# Nanobody recognition of an Afipia glutathione peroxidase

The target is glutathione peroxidase from Afipia, possibly a single domain of it.

Target sequence: MSDELPDRLSVDPNSPFYDEKVLSRDIGIRFKGVEKTNIEEYCVSEGWVRMAVGSAKDRHGNPVTMKFSGTVEPYFKS

Starting nanobody, numbered sequentially along the chain: QLQLVESGGGLVQPGGSLRLSCEASGFTAFVRYTGWYRQAPGKQRELVAFIDDDGSTEYADSVKGRFTISRDNAKNTVYLQMNSLRPEDTAIYYCAKALTPLAIRDPGKGIWWGKGTPVTVSS

Backbone model:
Amino acid sequence: MSDELPDRLSVDPNSPFYDEKVLSRDIGIRFKGVEKTNIEEYCVSEGWVRMAVGSAKDRHGNPVTMKFSGTVEPYFKS
Amino acid sequence: QLQLVESGGGLVQPGGSLRLSCEASGFTAFVRYTGWYRQAPGKQRELVAFIDDDGSTEYADSVKGRFTISRDNAKNTVYLQMNSLRPEDTAIYYCAKALTPLAIRDPGKGIWWGKGTPVTVSS
Repeated sequence: MSDELPDRLSVDPNSPFYDEKVLSRDIGIRFKGVEKTNIEEYCVSEGWVRMAVGSAKDRHGNPVTMKFSGTVEPYFKS
Repeated sequence: QLQLVESGGGLVQPGGSLRLSCEASGFTAFVRYTGWYRQAPGKQRELVAFIDDDGSTEYADSVKGRFTISRDNAKNTVYLQMNSLRPEDTAIYYCAKALTPLAIRDPGKGIWWGKGTPVTVSS
């Protein structure tokens, strides 16, 4: 397995970008230079993240999210 | 890799108390939801307590008012305080961390389990 982070990664098991092996790794994400812990999807090449907005929940109890443009830097924390 | 270690189980008399700890290592930006489960002999594993990303809590009806889930983010640790214990609380207790609240409520993908810590409530 490559030890590199993918260009795009999602926590949604129905997404083609879901990768449970990567999602279980010790990973940090900086967005526009700031460490974020509420990111549910990112894309480095397109320059965006999808993250939770406040404490709002959808009908299934999942956080409501929005897409935000900017520089994305995923990294392994070790 | 994300690893979960439970501790604090043991033998206790009815009416007694125990505090279980679930310490996480290799914590990631994605795995943010925590549940405590238990499995008694011959029964299915059941969700006992859940703590949401925003700190909101939910409990099984059988433990409401007796059990409290809490979190210490500085220690990467989630606790289950179990008071007024009854013989029917006897089980192996597991902590789990998950990518989504659905993965806690309907376990399958996106959930990681500890090894379990046994609790016996007997006189």

All structures and outcomes here are computed predictions, untested by experiment.

## CDR3 and CDR1 along target residues 20 to 26

The first design changes binder Trp112 to Tyr, in CDR3. The tryptophan rests against Glu20 and Ser24 on a target helix. The binder is predicted to be looser than the starting design, so Trp112 stays. The variant cannot be placed on the target with confidence, which leaves the structural reason open.

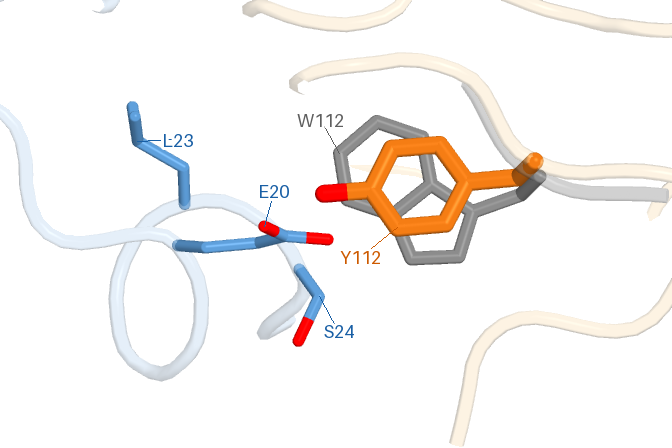
Trp112 to Tyr, with the old side chain in gray, the new one in orange, and target Glu20, Leu23 and Ser24 in blue. The close-ups each come from a single predicted structure, whose polar contacts are dashed; only those that persist from model to model count as bonds in the text.

In CDR1, the replacement Phe27 to Trp enlarges a ring that only grazes target Asp26. For this variant, predicted affinity improves, making it the best design so far. Trp27 lies against target Lys77 and makes a backbone hydrogen bond to Asp26, while binder Ala29 gains contact with target Ile29. The larger ring probably reaches surface that phenylalanine cannot.

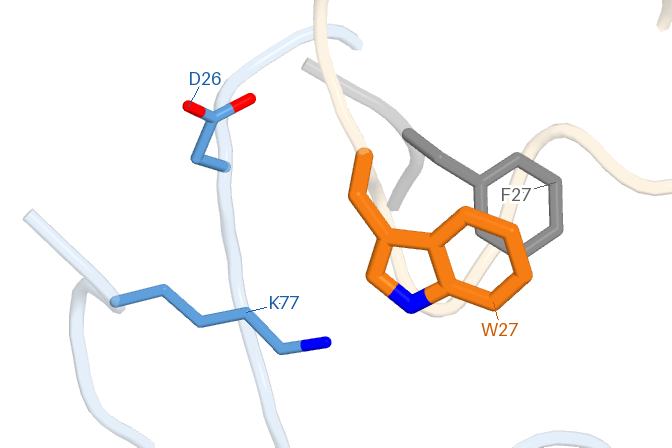
Phe27 to Trp, with target Asp26 and Lys77.

## Loop positions with little direct contact

Thr100 to Glu puts a charge in CDR3, where threonine brushes target Val11 and Asn62. With this replacement, predicted binding weakens, and Thr100 is kept. The glutamate touches Asn62 and hydrogen-bonds to it, but also approaches target Asp12, and repulsion between the two acids may outweigh the new bond. Binder Arg32 also loses contacts with target Thr37, and binder Gly110 its backbone bond to target Glu20.

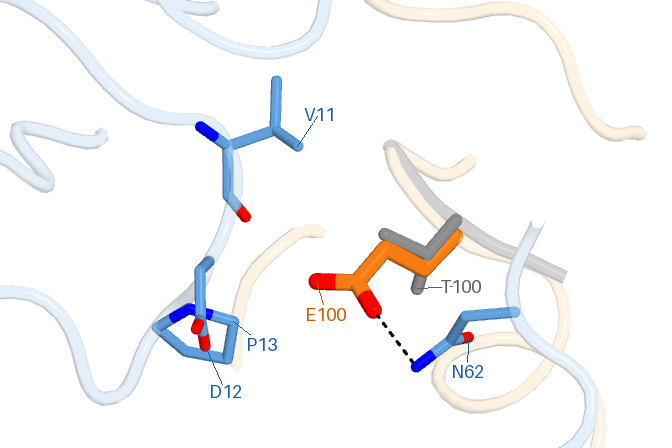
Thr100 to Glu, with target Val11, Asp12, Pro13 and Asn62.

Pro107 to Ser alters a CDR3 residue that has no lasting contact with the target. When binding is modelled, the replacement hurts, so proline remains. Serine makes no lasting contact either, and a hydrogen bond from binder Arg32 to target Thr37 disappears. Proline restricts the backbone, so its contribution may be to hold the loop in shape.

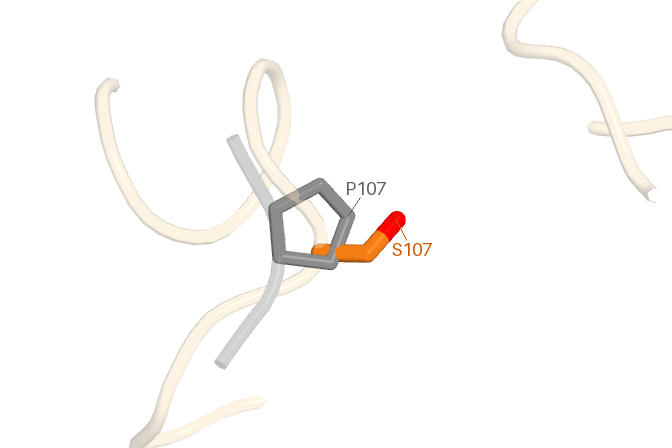
Pro107 to Ser, with no target residue near enough to be drawn.

Tyr33 to Leu removes a CDR1 ring that lightly touches target Glu40 and Pro63. This binder is expected to be looser than the best design so far and is set aside. Leucine finds no stable partner, and three binder residues lose hydrogen bonds to the target: Arg32 to Thr37, Leu102 to Asn62 and Gly110 to Glu20. The tyrosine may therefore brace both CDR1 and CDR3.

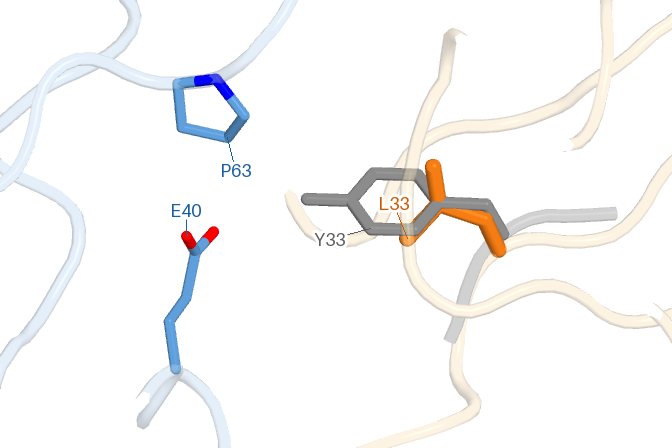
Tyr33 to Leu, with target Glu40 and Pro63.

## The target helix at Leu23 and Ser24

Thr28 to Ser takes a methyl group from a CDR1 residue that leans on target Ser24 and Arg25. For the serine variant, computed affinity improves, and Ser28 joins Trp27 in the best design so far. Serine hydrogen-bonds to the backbone of target Leu23, perhaps because the smaller side chain can aim its hydroxyl more freely. A bond from binder Arg32 to target Thr37 is lost here too, so that loss alone is unlikely to explain the earlier declines.

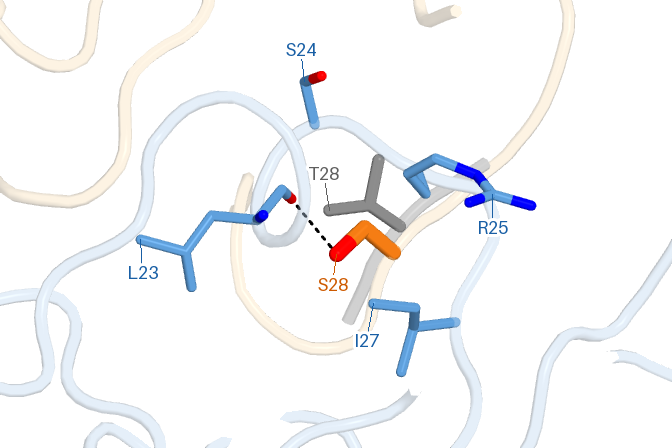
Thr28 to Ser, with target Leu23, Ser24, Arg25 and Ile27.

Trp112 to Gln exchanges the ring covering target Glu20 and Ser24 for a flexible amide. With glutamine, predicted binding weakens sharply, and the replacement is dropped. Gln112 has no steady hold on the target. Binder Ala29 gains backbone bonds to target Asn38 and Ile39, but binder Ser28, Arg32 and Leu99 lose contacts with target Leu23, Thr37 and Tyr18, respectively. Without the broad ring, the binder seems to shift on the target.

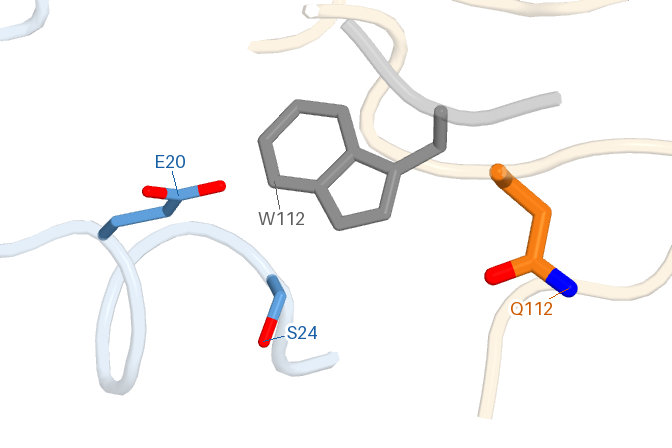
Trp112 to Gln, with target Glu20 and Ser24.

Trp112 to Tyr is now made alongside Trp27 and Ser28, again replacing the ring against target Glu20 and Ser24. In this setting it is predicted to hurt binding badly, and tryptophan is retained. Tyrosine keeps both contacts and adds a hydrogen bond to the backbone of Glu20, so the contacts do not explain the decline. The size and shape of tryptophan may matter more than aromatic character alone.

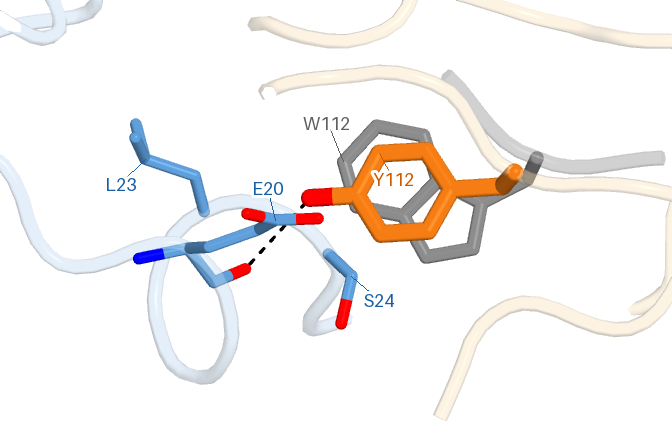
Trp112 to Tyr, with target Glu20, Leu23 and Ser24.

## The target loop from Gly61 to Pro63

Pro101 to Leu changes a CDR3 residue that sits against target Gly61, Asn62 and Pro63. The binder is predicted to be far tighter than the best design so far, and Leu101 is carried forward. Leucine keeps only the contacts with Gly61 and Asn62, and the larger changes occur in CDR1. Binder Trp27 reaches target Glu35, and binder Ala29 pairs its backbone with those of target Asn38 and Ile39. Meanwhile, binder Trp27, Ser28 and Arg32 give up hydrogen bonds to target Asp26, Leu23 and Thr37.

Removing the rigid proline may let the binder settle into a better fit. The same Ala29 bonds appear with Gln112, however, so they do not guarantee a gain.

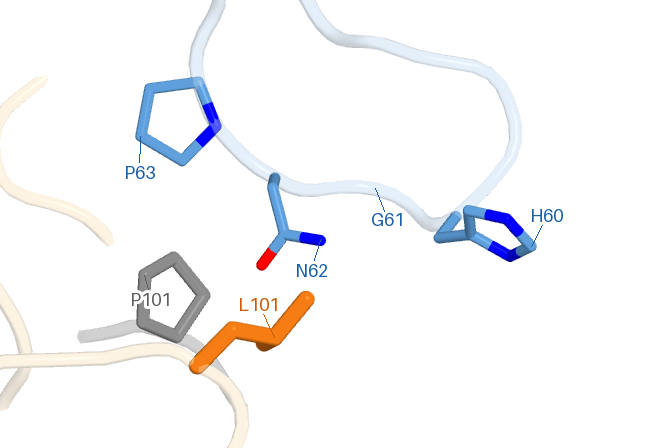
Pro101 to Leu, with target His60, Gly61, Asn62 and Pro63.

## CDR1 against the target strands

Phe30 to Pro replaces a CDR1 ring surrounded by target Leu9, Val11, Leu23, Ile27, Ile29, Ile39 and Tyr42. For this variant, predicted affinity declines steeply, so Phe30 stays. No reliable bound arrangement emerges. Proline would probably leave this hydrophobic pocket unfilled and might distort the neighbouring backbone pairing.

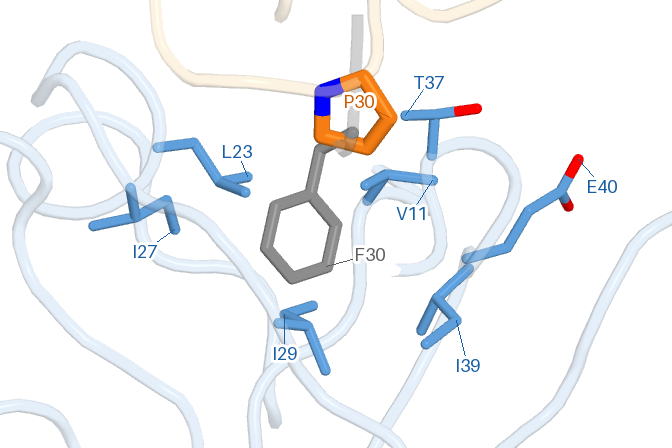
Phe30 to Pro, with target Val11, Leu23, Ile27, Ile29 and Ile39 among the residues shown.

Trp27 to Tyr alters the binder ring that meets target Gly28, Glu35 and Lys77. With tyrosine, predicted binding holds steady, and the best design so far keeps Trp27. Tyr27 touches target Ile27, Gly28 and Lys77, hydrogen-bonds to Glu35, and bonds through its backbone to Asp26 and Ile27. A few contacts form elsewhere, while binder Leu2 loses its backbone pairing with target Ser24. The gains and losses appear to cancel.

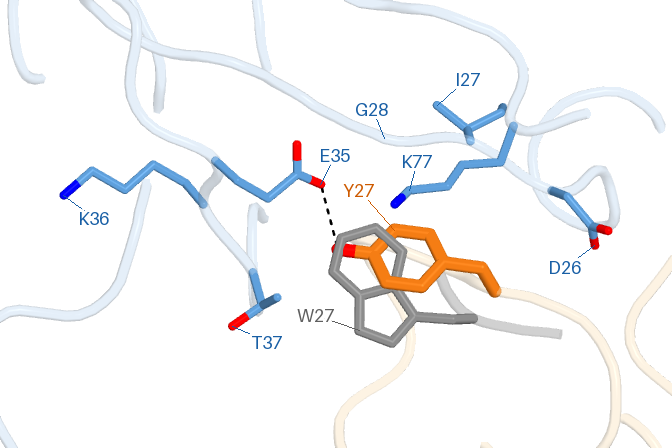
Trp27 to Tyr, with target residues including Asp26, Ile27, Gly28, Glu35 and Lys77.

## CDR2 near target Asn38 and Lys57

Asp53 to Thr removes a charge from CDR2, where aspartate just reaches target Asn38. The replacement neither helps nor hurts modelled binding and is not adopted. Threonine hydrogen-bonds to Asn38, but binder Ser56 loses its bond to target Lys57, plausibly an even trade.

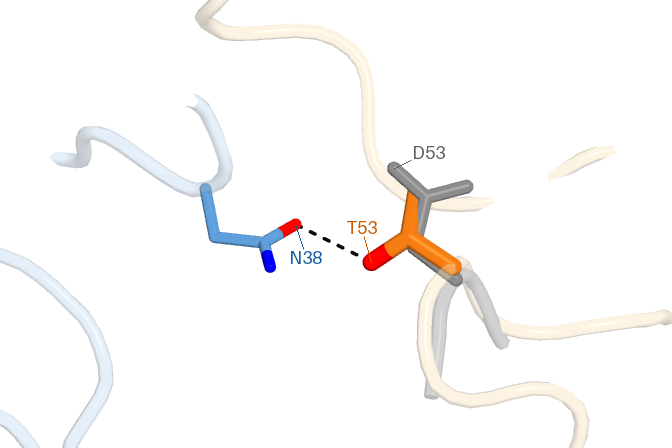
Asp53 to Thr, with target Asn38.

Ser56 to Tyr puts a large ring where serine hydrogen-bonds to target Lys57. This binder is expected to be far looser than the best design so far, so serine remains. Tyrosine lies against the lysine without that bond, and binder Trp27 loses contact with target Glu35. Since the previous design tolerates losing the same hydrogen bond, the added bulk is the likelier cause.

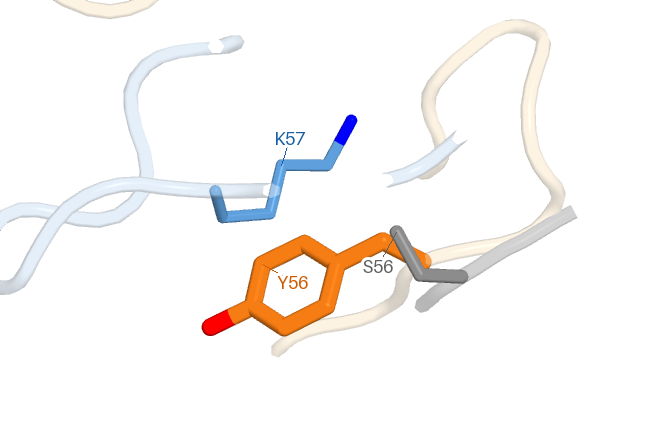
Ser56 to Tyr, with target Lys57.

Asp54 to Ala shortens a CDR2 residue that touches target Ser55 and forms a salt bridge with Lys57. For the alanine variant, computed affinity falls greatly, and Asp54 is kept. Alanine makes no lasting contact, binder Ser56 loses its bond to Lys57, and binder Leu101 parts from target Asn62. Binder Arg32 no longer sits near the like charge of Lys57, but that relief apparently cannot make up for the salt bridge.

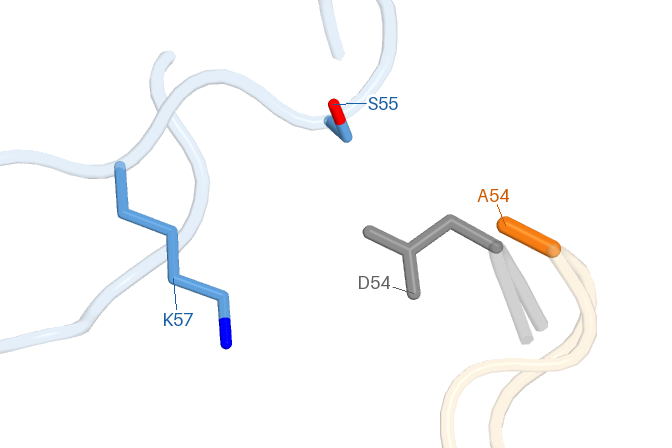
Asp54 to Ala, with target Ser55 and Lys57.

Asp53 to Gln places a longer, neutral side chain where aspartate skims target Asn38. With glutamine, predicted binding is about unchanged, and aspartate stays. Gln53 rests against Asn38, while the bond from binder Ser56 to target Lys57 is again lost. Unlike position 54, position 53 seems not to need its charge.

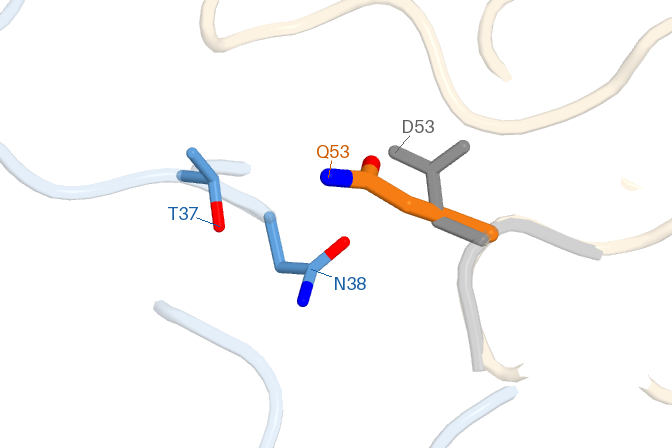
Asp53 to Gln, with target Thr37 and Asn38.

## The hydrophobic pocket

Phe30 to Leu puts a smaller hydrophobic side chain where the binder's ring meets target Leu9, Val11, Leu23, Ile27, Ile29, Ile39 and Tyr42. When binding is modelled, the replacement hurts severely, and phenylalanine is retained. Leucine reaches most of the pocket but misses Leu9 and Tyr42. Binder Trp27 also loses target Glu35 and Lys77, and binder Ala29 loses target Ile29. Filling the pocket thus appears to help seat the rest of CDR1.

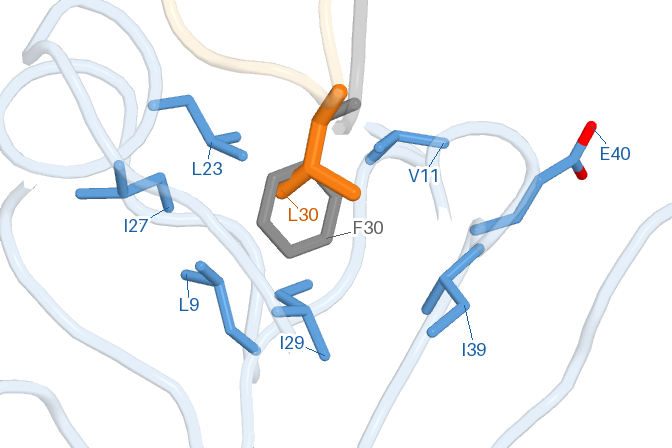
Phe30 to Leu, with target Leu9, Val11, Leu23, Ile27, Ile29, Ile39 and Glu40.

## The interface as a whole

The best design overall combines Phe27 to Trp, Thr28 to Ser and Pro101 to Leu. Its interface is modelled with confidence, and its predicted binding is far better than that of the starting design.

Final sequence: QLQLVESGGGLVQPGGSLRLSCEASGWSAFVRYTGWYRQAPGKQRELVAFIDDDGSTEYADSVKGRFTISRDNAKNTVYLQMNSLRPEDTAIYYCAKALTLLAIRDPGKGIWWGKGTPVTVSS

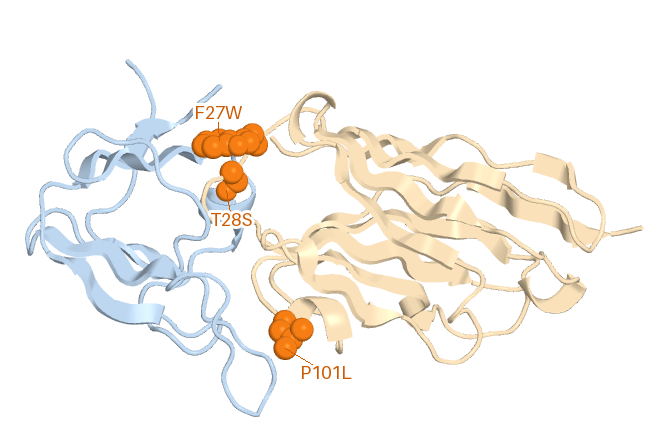
The final complex, with the target in pale blue, the binder in pale orange and the side chains that differ from the start as orange spheres.

The predictions favor a binder anchored by Phe30 in the hydrophobic pocket and Trp112 on the target helix, now against Leu23 and Ser24. In CDR1 they favor tryptophan or tyrosine at 27 and serine at 28, with the Ala29 backbone paired to the target. In CDR3 they prefer leucine to proline at 101. Target Lys57 is best met by acidic and small polar groups: binder Asp54 and Ser56, together with Asp52, whose salt bridge is untested by replacement. Binder position 53 tolerates threonine or glutamine.

The predictions disfavor smaller side chains at binder positions 30 and 112, bulk at 56, loss of the acid at 54, and a negative charge at 100 near target Asp12. They also favor keeping binder Tyr33 and Pro107, which may shape the loops despite having little or no contact with the target.